# Mutating a minibinder against a DUF1376 domain-containing protein

The target is a DUF1376 domain-containing protein from Chromatiaceae.

Target sequence: MAKPRNFFYFRVIPGDMELRTKGVSRDAELILHRLMRVYFTRDREIPATPAKIANLVGFTEGEVHDAWEDLAELIDIGGSEVRIPWFDAEVEEAQRRSQQGQHAAKRRWEGRP

Starting binder: GEEAKKIIKRMLKRIKKIKNPEVKKEARRALFYFQYLSGNGDSAKYAEATKEFEKLFLEFEKLYEEGGGNDEELLKLLRKMVKVYEEAQQ

Modelled complex:
């Protein structure tokens, strides 16, 4: 019997990511990728404080500050929680795929005699 | 809002041209805190701090364009900008 498909993933378009990260430092790029993964897996629930961001991405606060020159236009920390607006559509689409997959599996169970 | 995004872009342009490492590091710190404050502009707690920060940044830009080389005065302004955030959090 085939395993259920994993619907909880996000897609990356390589050309778009190359354009967005052109010229950013190695630390900034790593911070961005780690933050995107946490943002996705925690359903965008990341406190926007310097200490919490640094802890979640495994850098010091000073290193996060140093990298922010490259990240300021990519990541929005102006609310109580981190926002990555250009990534939100993919997060929302992934949530829809996951919910539809779970719903479809539940309907198969309910349809059994 | 929109005005904050324009200020962030101007801060990025200034930071790129700063040569003194101590000034540059403090400017990066101020950038981080400004983005935090400006995004919380819907919060009454941070609205006044955001205005003060923006005023100080305009003073920083004016001093930078006029003199460019007085790093001590630039650092004092940048430290005030960061302090606005620290005081707003208390």
């Amino acid at each position: 019997m085939a395993k259920p498909r994993n619907f909880f993933y996000f897609r990356v378009i390589p050309g778009d990511m190359e354009l967005r990260t052109k010229g950013v430092s190695r630390d900034a790029e790593l911070i961005l990728h780690r933050l995107m993964r946490v943002y996705f897996t925690r359903d965008r629930e990341i406190p926007a404080t310097p200490a919490k961001i640094a802890n979640l991405v495994g850098f010091t606060e000073g290193e996060v500050h140093d990298a922010w020159e490259d990240l300021a236009e990519l990541i929005d920390i102006g609310g109580s929680e981190v926002r990555i607006p250009w990534f939100d559509a993919e997060v929302e689409e992934a949530q829809r795929r996951s919910q539809q997959g779970q719903h479809a599996a539940k309907r198969r169970w309910e349809g059994r005699p | 809002g929109e005005e904050a995004k324009k200020i962030i872009k101007r801060m990025l342009k200034r930071i790129k041209k700063i040569k003194n490492p101590e000034v540059k590091k403090e400017a990066r710190r101020a950038l981080f805190y400004f983005q935090y404050l400006s995004g919380n502009g819907d919060s009454a707690k941070y609205a006044e701090a955001t205005k003060e920060f923006e005023k100080l940044f305009l003073e920083f830009e004016k001093l930078y364009e006029e003199g460019g080389g007085n790093d001590e005065e630039l650092l004092k302004l940048l430290r005030k900008m960061v302090k606005v955030y620290e005081e707003a959090q208390q």

Every structure and every effect on binding described here is a computer prediction, not a measurement.

## Round 1: G39A

The binder's Gly39, in a loop, forms a backbone-to-backbone hydrogen bond with target Gly78. Does G39A enhance predicted affinity over the parent, the best design so far?

Result: No, predicted affinity is greatly diminished. The variant cannot be placed reliably on the target. A methyl group may crowd this close approach, or the loop may need backbone angles that favor glycine. The starting design remains the parent.

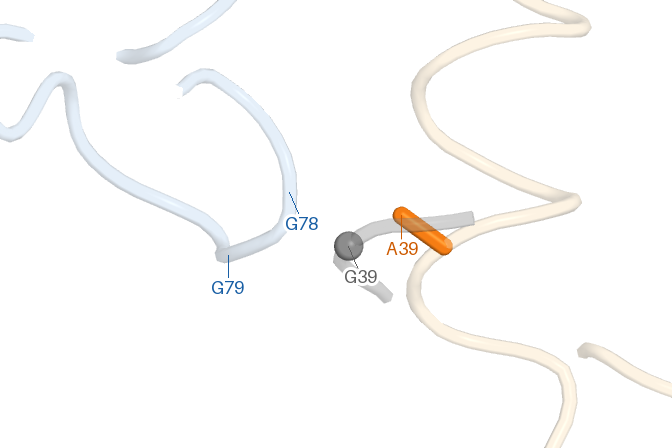
G39A near target Gly78 and Gly79, with the old side chain in gray, the new one in orange and target residues in blue. These views use one predicted model apiece and draw its polar contacts as dashes; a bond that most other predictions lack is treated as absent in the text.

## Round 2: Q35K

Gln35, in binder helix 2, hydrogen-bonds to target Trp68 and the backbone of Ala72 and Ile75, and rests against Ile77. Does Q35K hurt predicted binding?

Result: Yes, it hurts predicted binding badly, and no dependable complex emerges. Glutamine's neutral amide both donates and accepts hydrogen bonds. Lysine is longer, charged and only a donor, so it probably cannot reproduce this network.

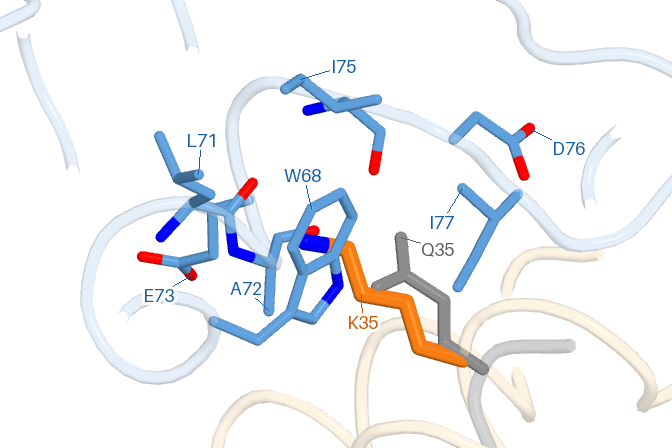
Q35K, laid onto the parent's pose, with target Trp68, Ala72, Ile75 and Ile77 among the residues shown.

## Round 3: K25A

Lys25, in binder helix 2, forms a salt bridge with target Asp66. Does K25A undermine the parent's predicted hold on the target?

Result: Yes, it severely undermines the predicted hold, leaving the binder's position uncertain. Alanine has neither the reach nor the charge to pair with Asp66, which likely explains the loss.

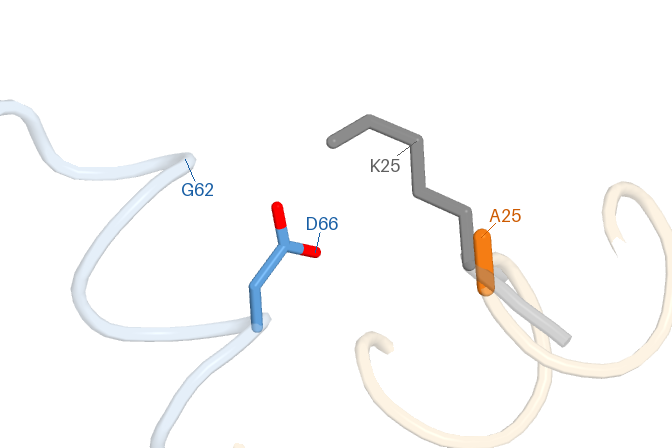
K25A, laid onto the parent's pose, near target Gly62 and Asp66.

## Round 4: I15N

Ile15, in binder helix 1, lies against target Glu69. How would you characterise the impact of I15N on the modelled bound state?

Result: The modelled bound state is strongly destabilised, with no trustworthy arrangement found. Although Glu69 is charged, its stem is hydrocarbon, and a smaller, polar asparagine may fit against it less well than isoleucine.

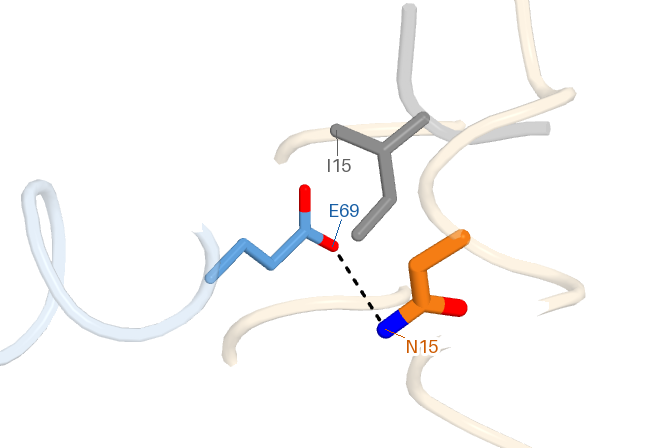
I15N beside target Glu69.

## Round 5: Q35T

The binder's Gln35 reaches target Trp68, Ala72 and Ile75 with its hydrogen bonds and touches Ile77. With Q35T, is predicted binding tightened or loosened?

Result: Much loosened, going by the prediction, which settles on no clear binding mode. Threonine is neutral and polar but probably too short to span these partners. Together with Q35K, this suggests a need for glutamine's particular geometry.

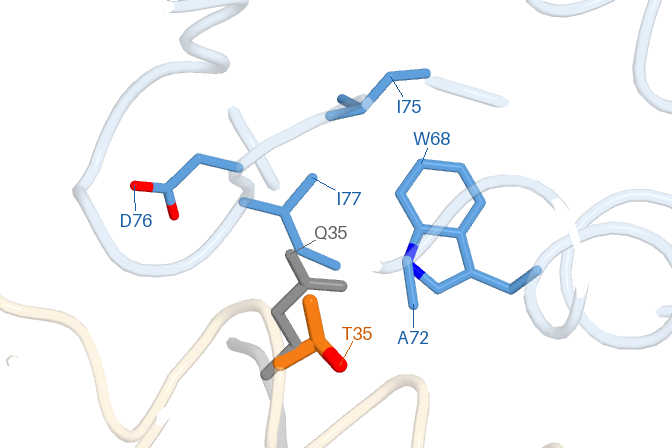
Q35T, laid onto the parent's pose, near target Trp68, Ala72, Ile75, Asp76 and Ile77.

## Round 6: K25L

The binder's Lys25 pairs its positive charge with target Asp66. Does the K25L variant show enhanced predicted affinity over the parent?

Result: No, predicted affinity is sharply diminished, and the docking is unreliable. Leucine offers more bulk than alanine, yet both lack a charge and both fare poorly. The salt bridge looks like the important feature.

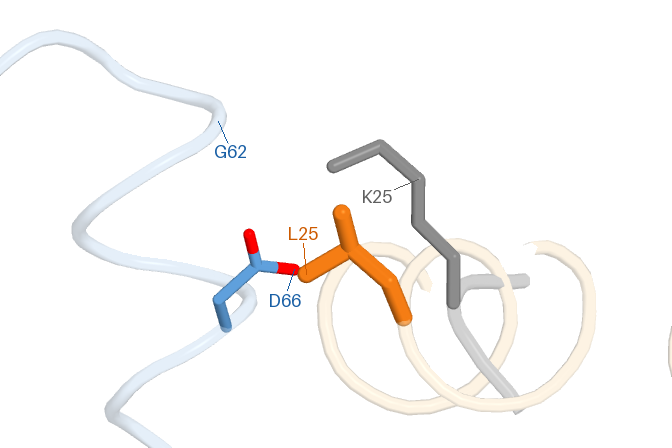
K25L, laid onto the parent's pose, near target Gly62 and Asp66.

## Round 7: K9L

Lys9, in binder helix 1, only grazes target Glu73. Does K9L hurt predicted binding?

Result: Yes, predicted binding suffers, though less than in the earlier rounds. The complex is again poorly defined. Opposite charges attract even without close contact, so lysine may help beside this acidic surface in a way leucine cannot.

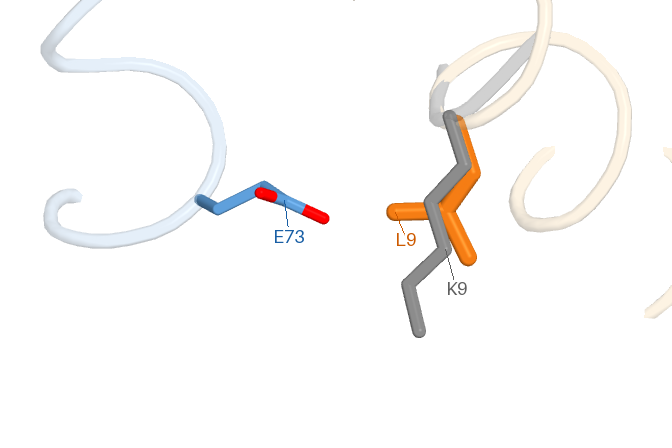
K9L, laid onto the parent's pose, near target Glu73.

## Round 8: Y36F

Tyr36, in binder helix 2, sits against target Ala48. Does Y36F undermine what the parent is predicted to do well?

Result: No, it builds on it, with a large gain in predicted binding. Phe36 keeps the Ala48 contact and adds target Ile77 and Ser80. The binder's Asn40 gains a hydrogen bond to the backbone of target Ser80, while Gly39 loses its bond to target Gly78.

The mutation removes only a hydroxyl. Burying that polar group is costly without a good partner, so a bare ring probably settles more easily into this largely nonpolar patch. The Y36F variant becomes the parent.

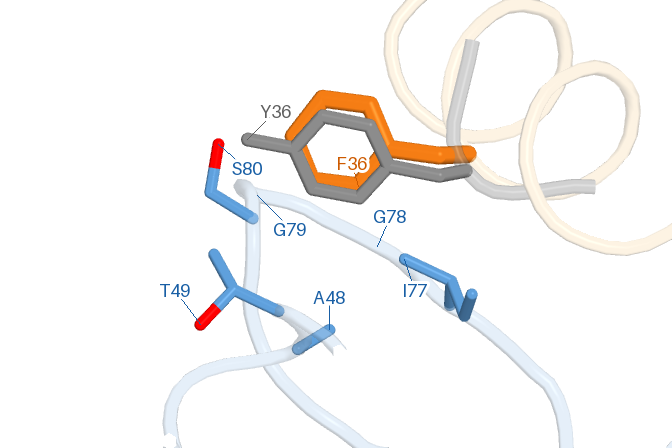
Y36F with target Ala48, Thr49 and Ile77 through Ser80.

## Round 9: K76E

Lys76, in binder helix 4, makes no lasting contact with the target. What does K76E do to the modelled bound state?

Result: The modelled bound state is stabilised, plainly though less dramatically than by Y36F. The binder's Glu76 also stays off the target, but Phe36 now reaches target Ile53, Trp68 and Val82. Three binder contacts go: Tyr33 with target His65, Gln35 with target Ile77, and Asn40 with the backbone of target Ser80.

The effect appears indirect. The charge reversal may adjust the binder's helices and seat Phe36 more deeply, although the contacts do not show how. The parent now carries Y36F and K76E.

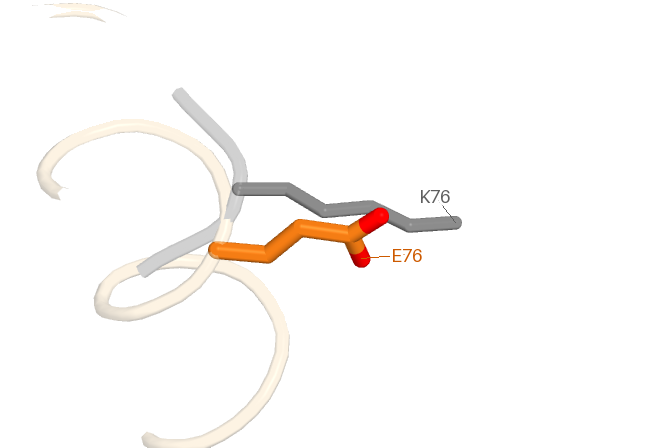
K76E, with no target residue close enough to be drawn.

## Round 10: Q35T

In the new parent, Gln35 still hydrogen-bonds to target Trp68 and the backbone of Ala72 and Ile75, and it leans on Ala72. Does Q35T tighten or loosen predicted binding in this setting?

Result: It loosens predicted binding considerably, and no credible placement is found. The added contacts at Phe36 apparently cannot make up for a side chain too short to complete these hydrogen bonds.

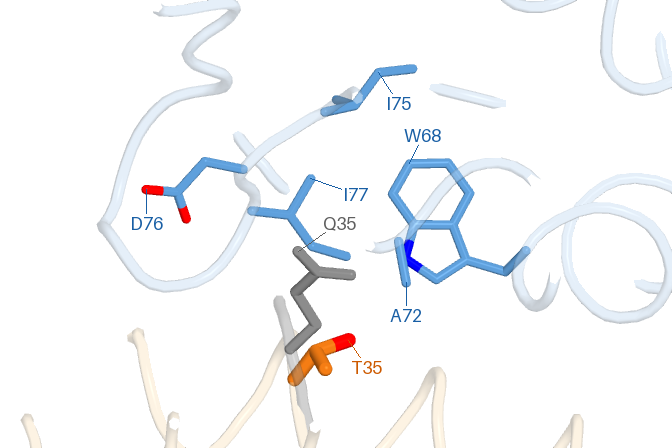
Q35T near target Trp68, Ala72, Ile75, Asp76 and Ile77.

## Round 11: G39A

The binder's Gly39 now just brushes target Gly79 and has no hydrogen bond to Gly78. Does G39A enhance predicted affinity over this parent?

Result: No, predicted affinity is heavily diminished, and the bound arrangement is unresolved. Alanine fares poorly whether or not the parent has that hydrogen bond, which points to tight space or loop shape as the reason glycine matters.

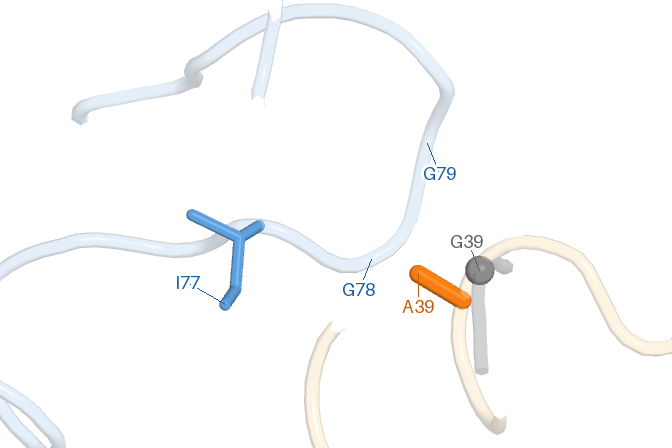
G39A near target Ile77, Gly78 and Gly79.

## Round 12: I15L

The binder's Ile15 still rests against target Glu69. Does exchanging it for its isomer, I15L, hurt predicted binding?

Result: Yes, it hurts predicted binding greatly, and the complex becomes uncertain. Leucine is similarly hydrophobic but branches farther from the backbone. Since asparagine also fares poorly, isoleucine's exact shape may matter, either against Glu69 or within the binder.

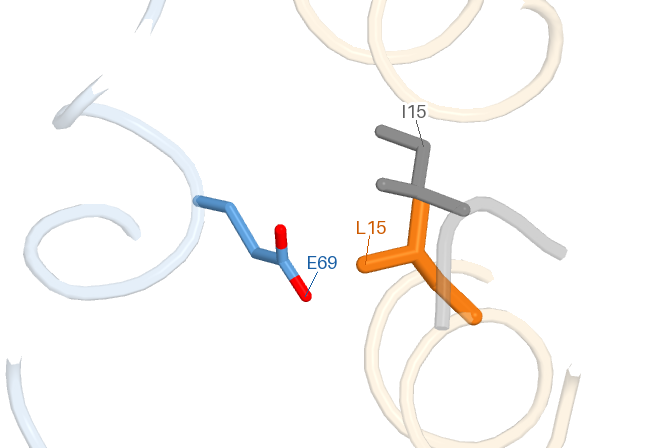
I15L beside target Glu69.

## Round 13: M81I

Met81, in binder helix 4, has no consistent partner on the target. Does M81I undermine the parent's predicted binding?

Result: Yes, it undermines predicted binding substantially. Ile81 stays off the target too. The binder's Leu31, Phe32 and Tyr33 gain contacts with target Trp68, Ile77 and His65, respectively. However, Phe36 loses target Ile53 and Trp68, and a salt bridge between binder Lys5 and target Asp76 breaks. Replacing flexible methionine with a branched side chain may shift the helices that present the interface.

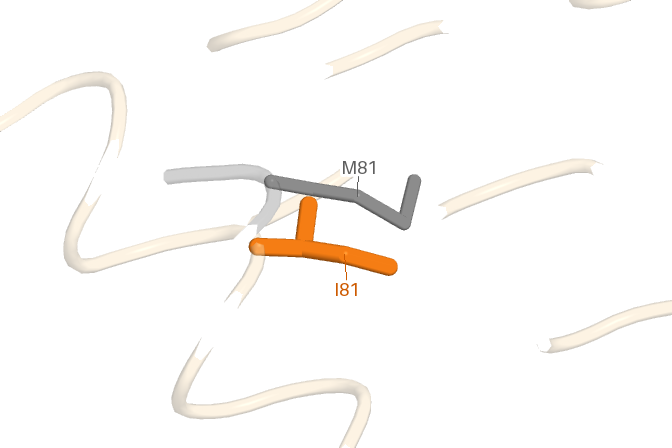
M81I, with no target residue within drawing range.

## Round 14: F53I

Phe53, in binder helix 3, does not regularly touch the target. How does F53I affect the modelled bound state?

Result: The modelled bound state is greatly destabilised, though the new isoleucine also stays clear of the target. The binder's Phe32 and Gln35 pick up target Ile77, and Tyr33 picks up His65. As in round 13, Phe36 loses target Ile53 and Trp68, and Lys5 loses target Asp76. The large ring probably supports the binder's fold, and the new contacts do not seem to replace those lost.

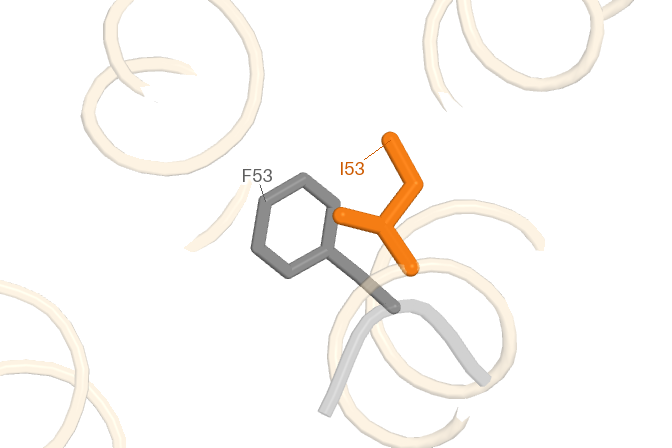
F53I, with no target residue near enough to show.

## Round 15: M11V

Met11, in binder helix 1, keeps no stable contact with the target. With M11V, is predicted binding tightened or loosened?

Result: Markedly loosened, according to the prediction. Val11 does not engage the target either. The binder's Leu31 gains target Trp68, and Phe32 gains target Thr49 and Ile53 while losing Val64. Phe36 loses target Pro50, and the Lys5 bridge to target Asp76 disappears. Valine is smaller and less suited to helices, so it may disturb how helix 1 sits against the rest of the binder.

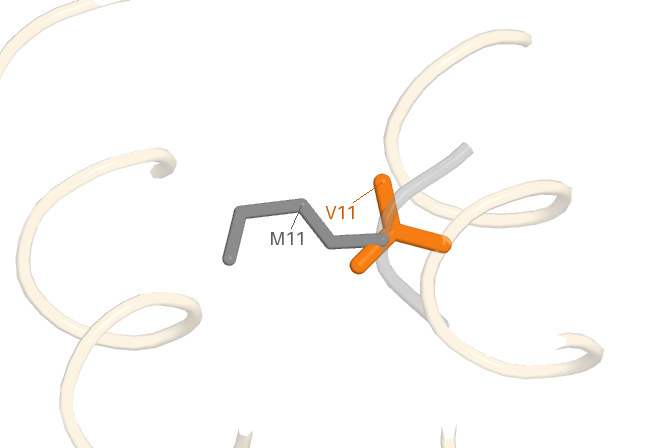
M11V, with no target residue close enough to appear.

## Round 16: F32I

Phe32, in binder helix 2, nestles among target Pro50, Val64, His65 and Trp68. Does F32I give enhanced predicted affinity?

Result: No, predicted affinity is much diminished, with no convincing fit to the target. Isoleucine is hydrophobic, but it probably lacks the reach and broad, flat face needed to meet all these residues at once.

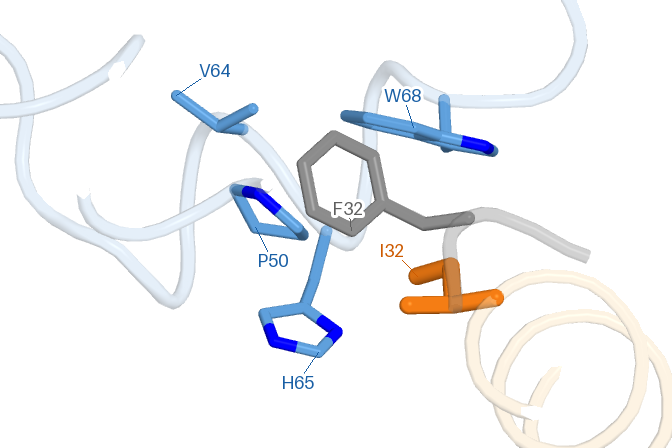
F32I among target Pro50, Val64, His65 and Trp68.

## Round 17: L12K

Leu12, in binder helix 1, lies across target Glu69, Ala72 and Glu73. Does L12K hurt predicted binding?

Result: Yes, predicted binding is badly hurt, and the binder has no well-defined position. Two nearby glutamates might seem to invite lysine. Leucine, however, probably covers Ala72 and the glutamates' hydrocarbon stems, a snug spot where a charge would be costly to bury.

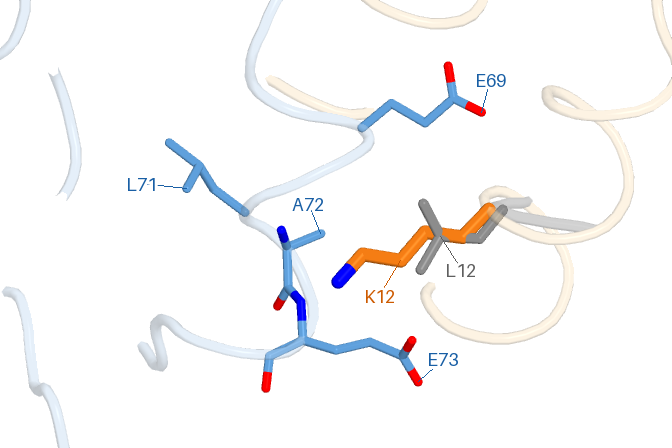
L12K, laid onto the parent's pose, near target Glu69, Leu71, Ala72 and Glu73.

## Round 18: G41E

Gly41, in the binder loop after helix 2, makes only glancing contact with target Gly79. Does G41E undermine the parent's predicted hold?

Result: Yes, it seriously undermines the predicted hold, and no reliable complex forms. Glutamate may restrict the loop's shape or bring an unwelcome negative charge toward an acidic face. This mutation cannot separate the two explanations.

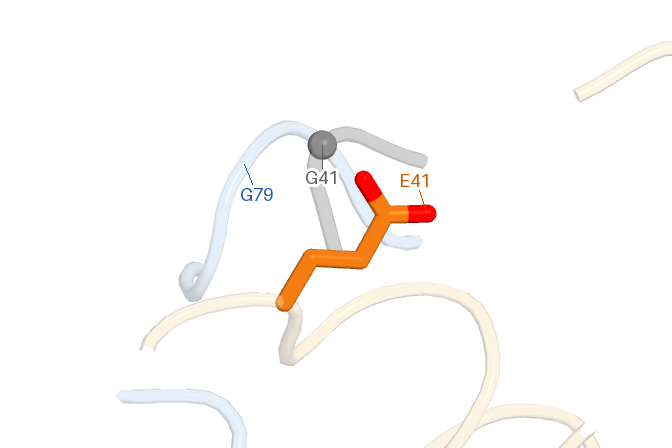
G41E, laid onto the parent's pose, near target Gly79.

## Round 19: K24M

Lys24, in binder helix 2, lightly skims target Glu69. How would you describe the effect of K24M on the modelled bound state?

Result: The modelled bound state is strongly destabilised, and its geometry is in doubt. Methionine keeps a long, flexible chain but drops the charge. Lost attraction to Glu69 is plausible, though so light a contact does not fully explain so large an effect.

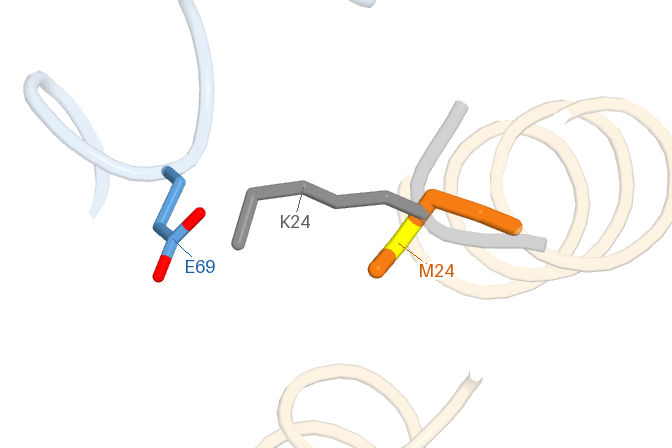
K24M near target Glu69.

## The best design

The best design is the round 9 variant, carrying Y36F and K76E. It is predicted to bind far better than the starting design, and its interface is modelled with confidence.

Final binder: GEEAKKIIKRMLKRIKKIKNPEVKKEARRALFYFQFLSGNGDSAKYAEATKEFEKLFLEFEKLYEEGGGNDEELLELLRKMVKVYEEAQQ

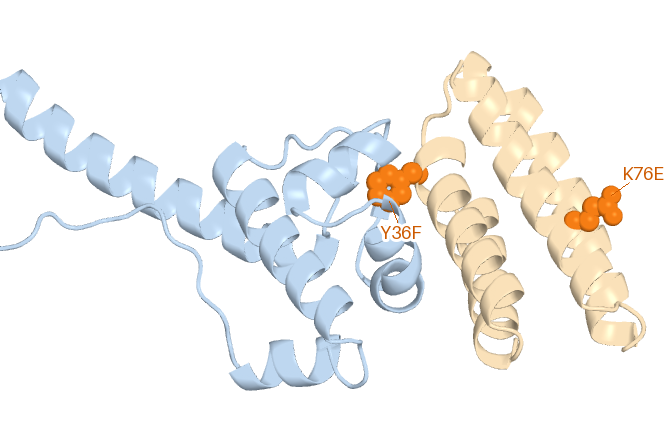
The whole final complex, with the target in pale blue, the binder in pale orange and the side chains that differ from the start as orange spheres.

## What this target wants from a binder

The predictions favor two phenylalanines and a glutamine on binder helix 2. Phe32 meets target Pro50, Val64, His65 and Trp68, where isoleucine is a poor substitute. Phe36, preferred over tyrosine, covers target Ala48, Pro50, Ile53, Trp68, Ile77 and Val82. Gln35 hydrogen-bonds to target Trp68 and the backbone of Ala72 and Ile75, and neither lysine nor threonine stands in for it.

Along the target's acidic helix, they favor well-fitted nonpolar side chains flanked by positive charges. The binder's Leu12 and Ile15 supply the fit. Salt bridges join binder Lys25 to target Asp66, Lys9 to Glu73, and Lys16 and Arg28 to Glu69, while binder Lys5 reaches Asp76 on a neighboring strand. Of these bridging residues, only Lys9 and Lys25 are tested by mutation.

The predictions argue against removing the charge at binder positions 9, 24 or 25, adding one at 12, or replacing Ile15 even with leucine. They also favor keeping the loop residues Gly39 and Gly41. Away from the interface, they prefer glutamate to lysine at binder position 76 and disfavor shorter, branched replacements for Met11, Phe53 and Met81, which probably hold the binding helices in place.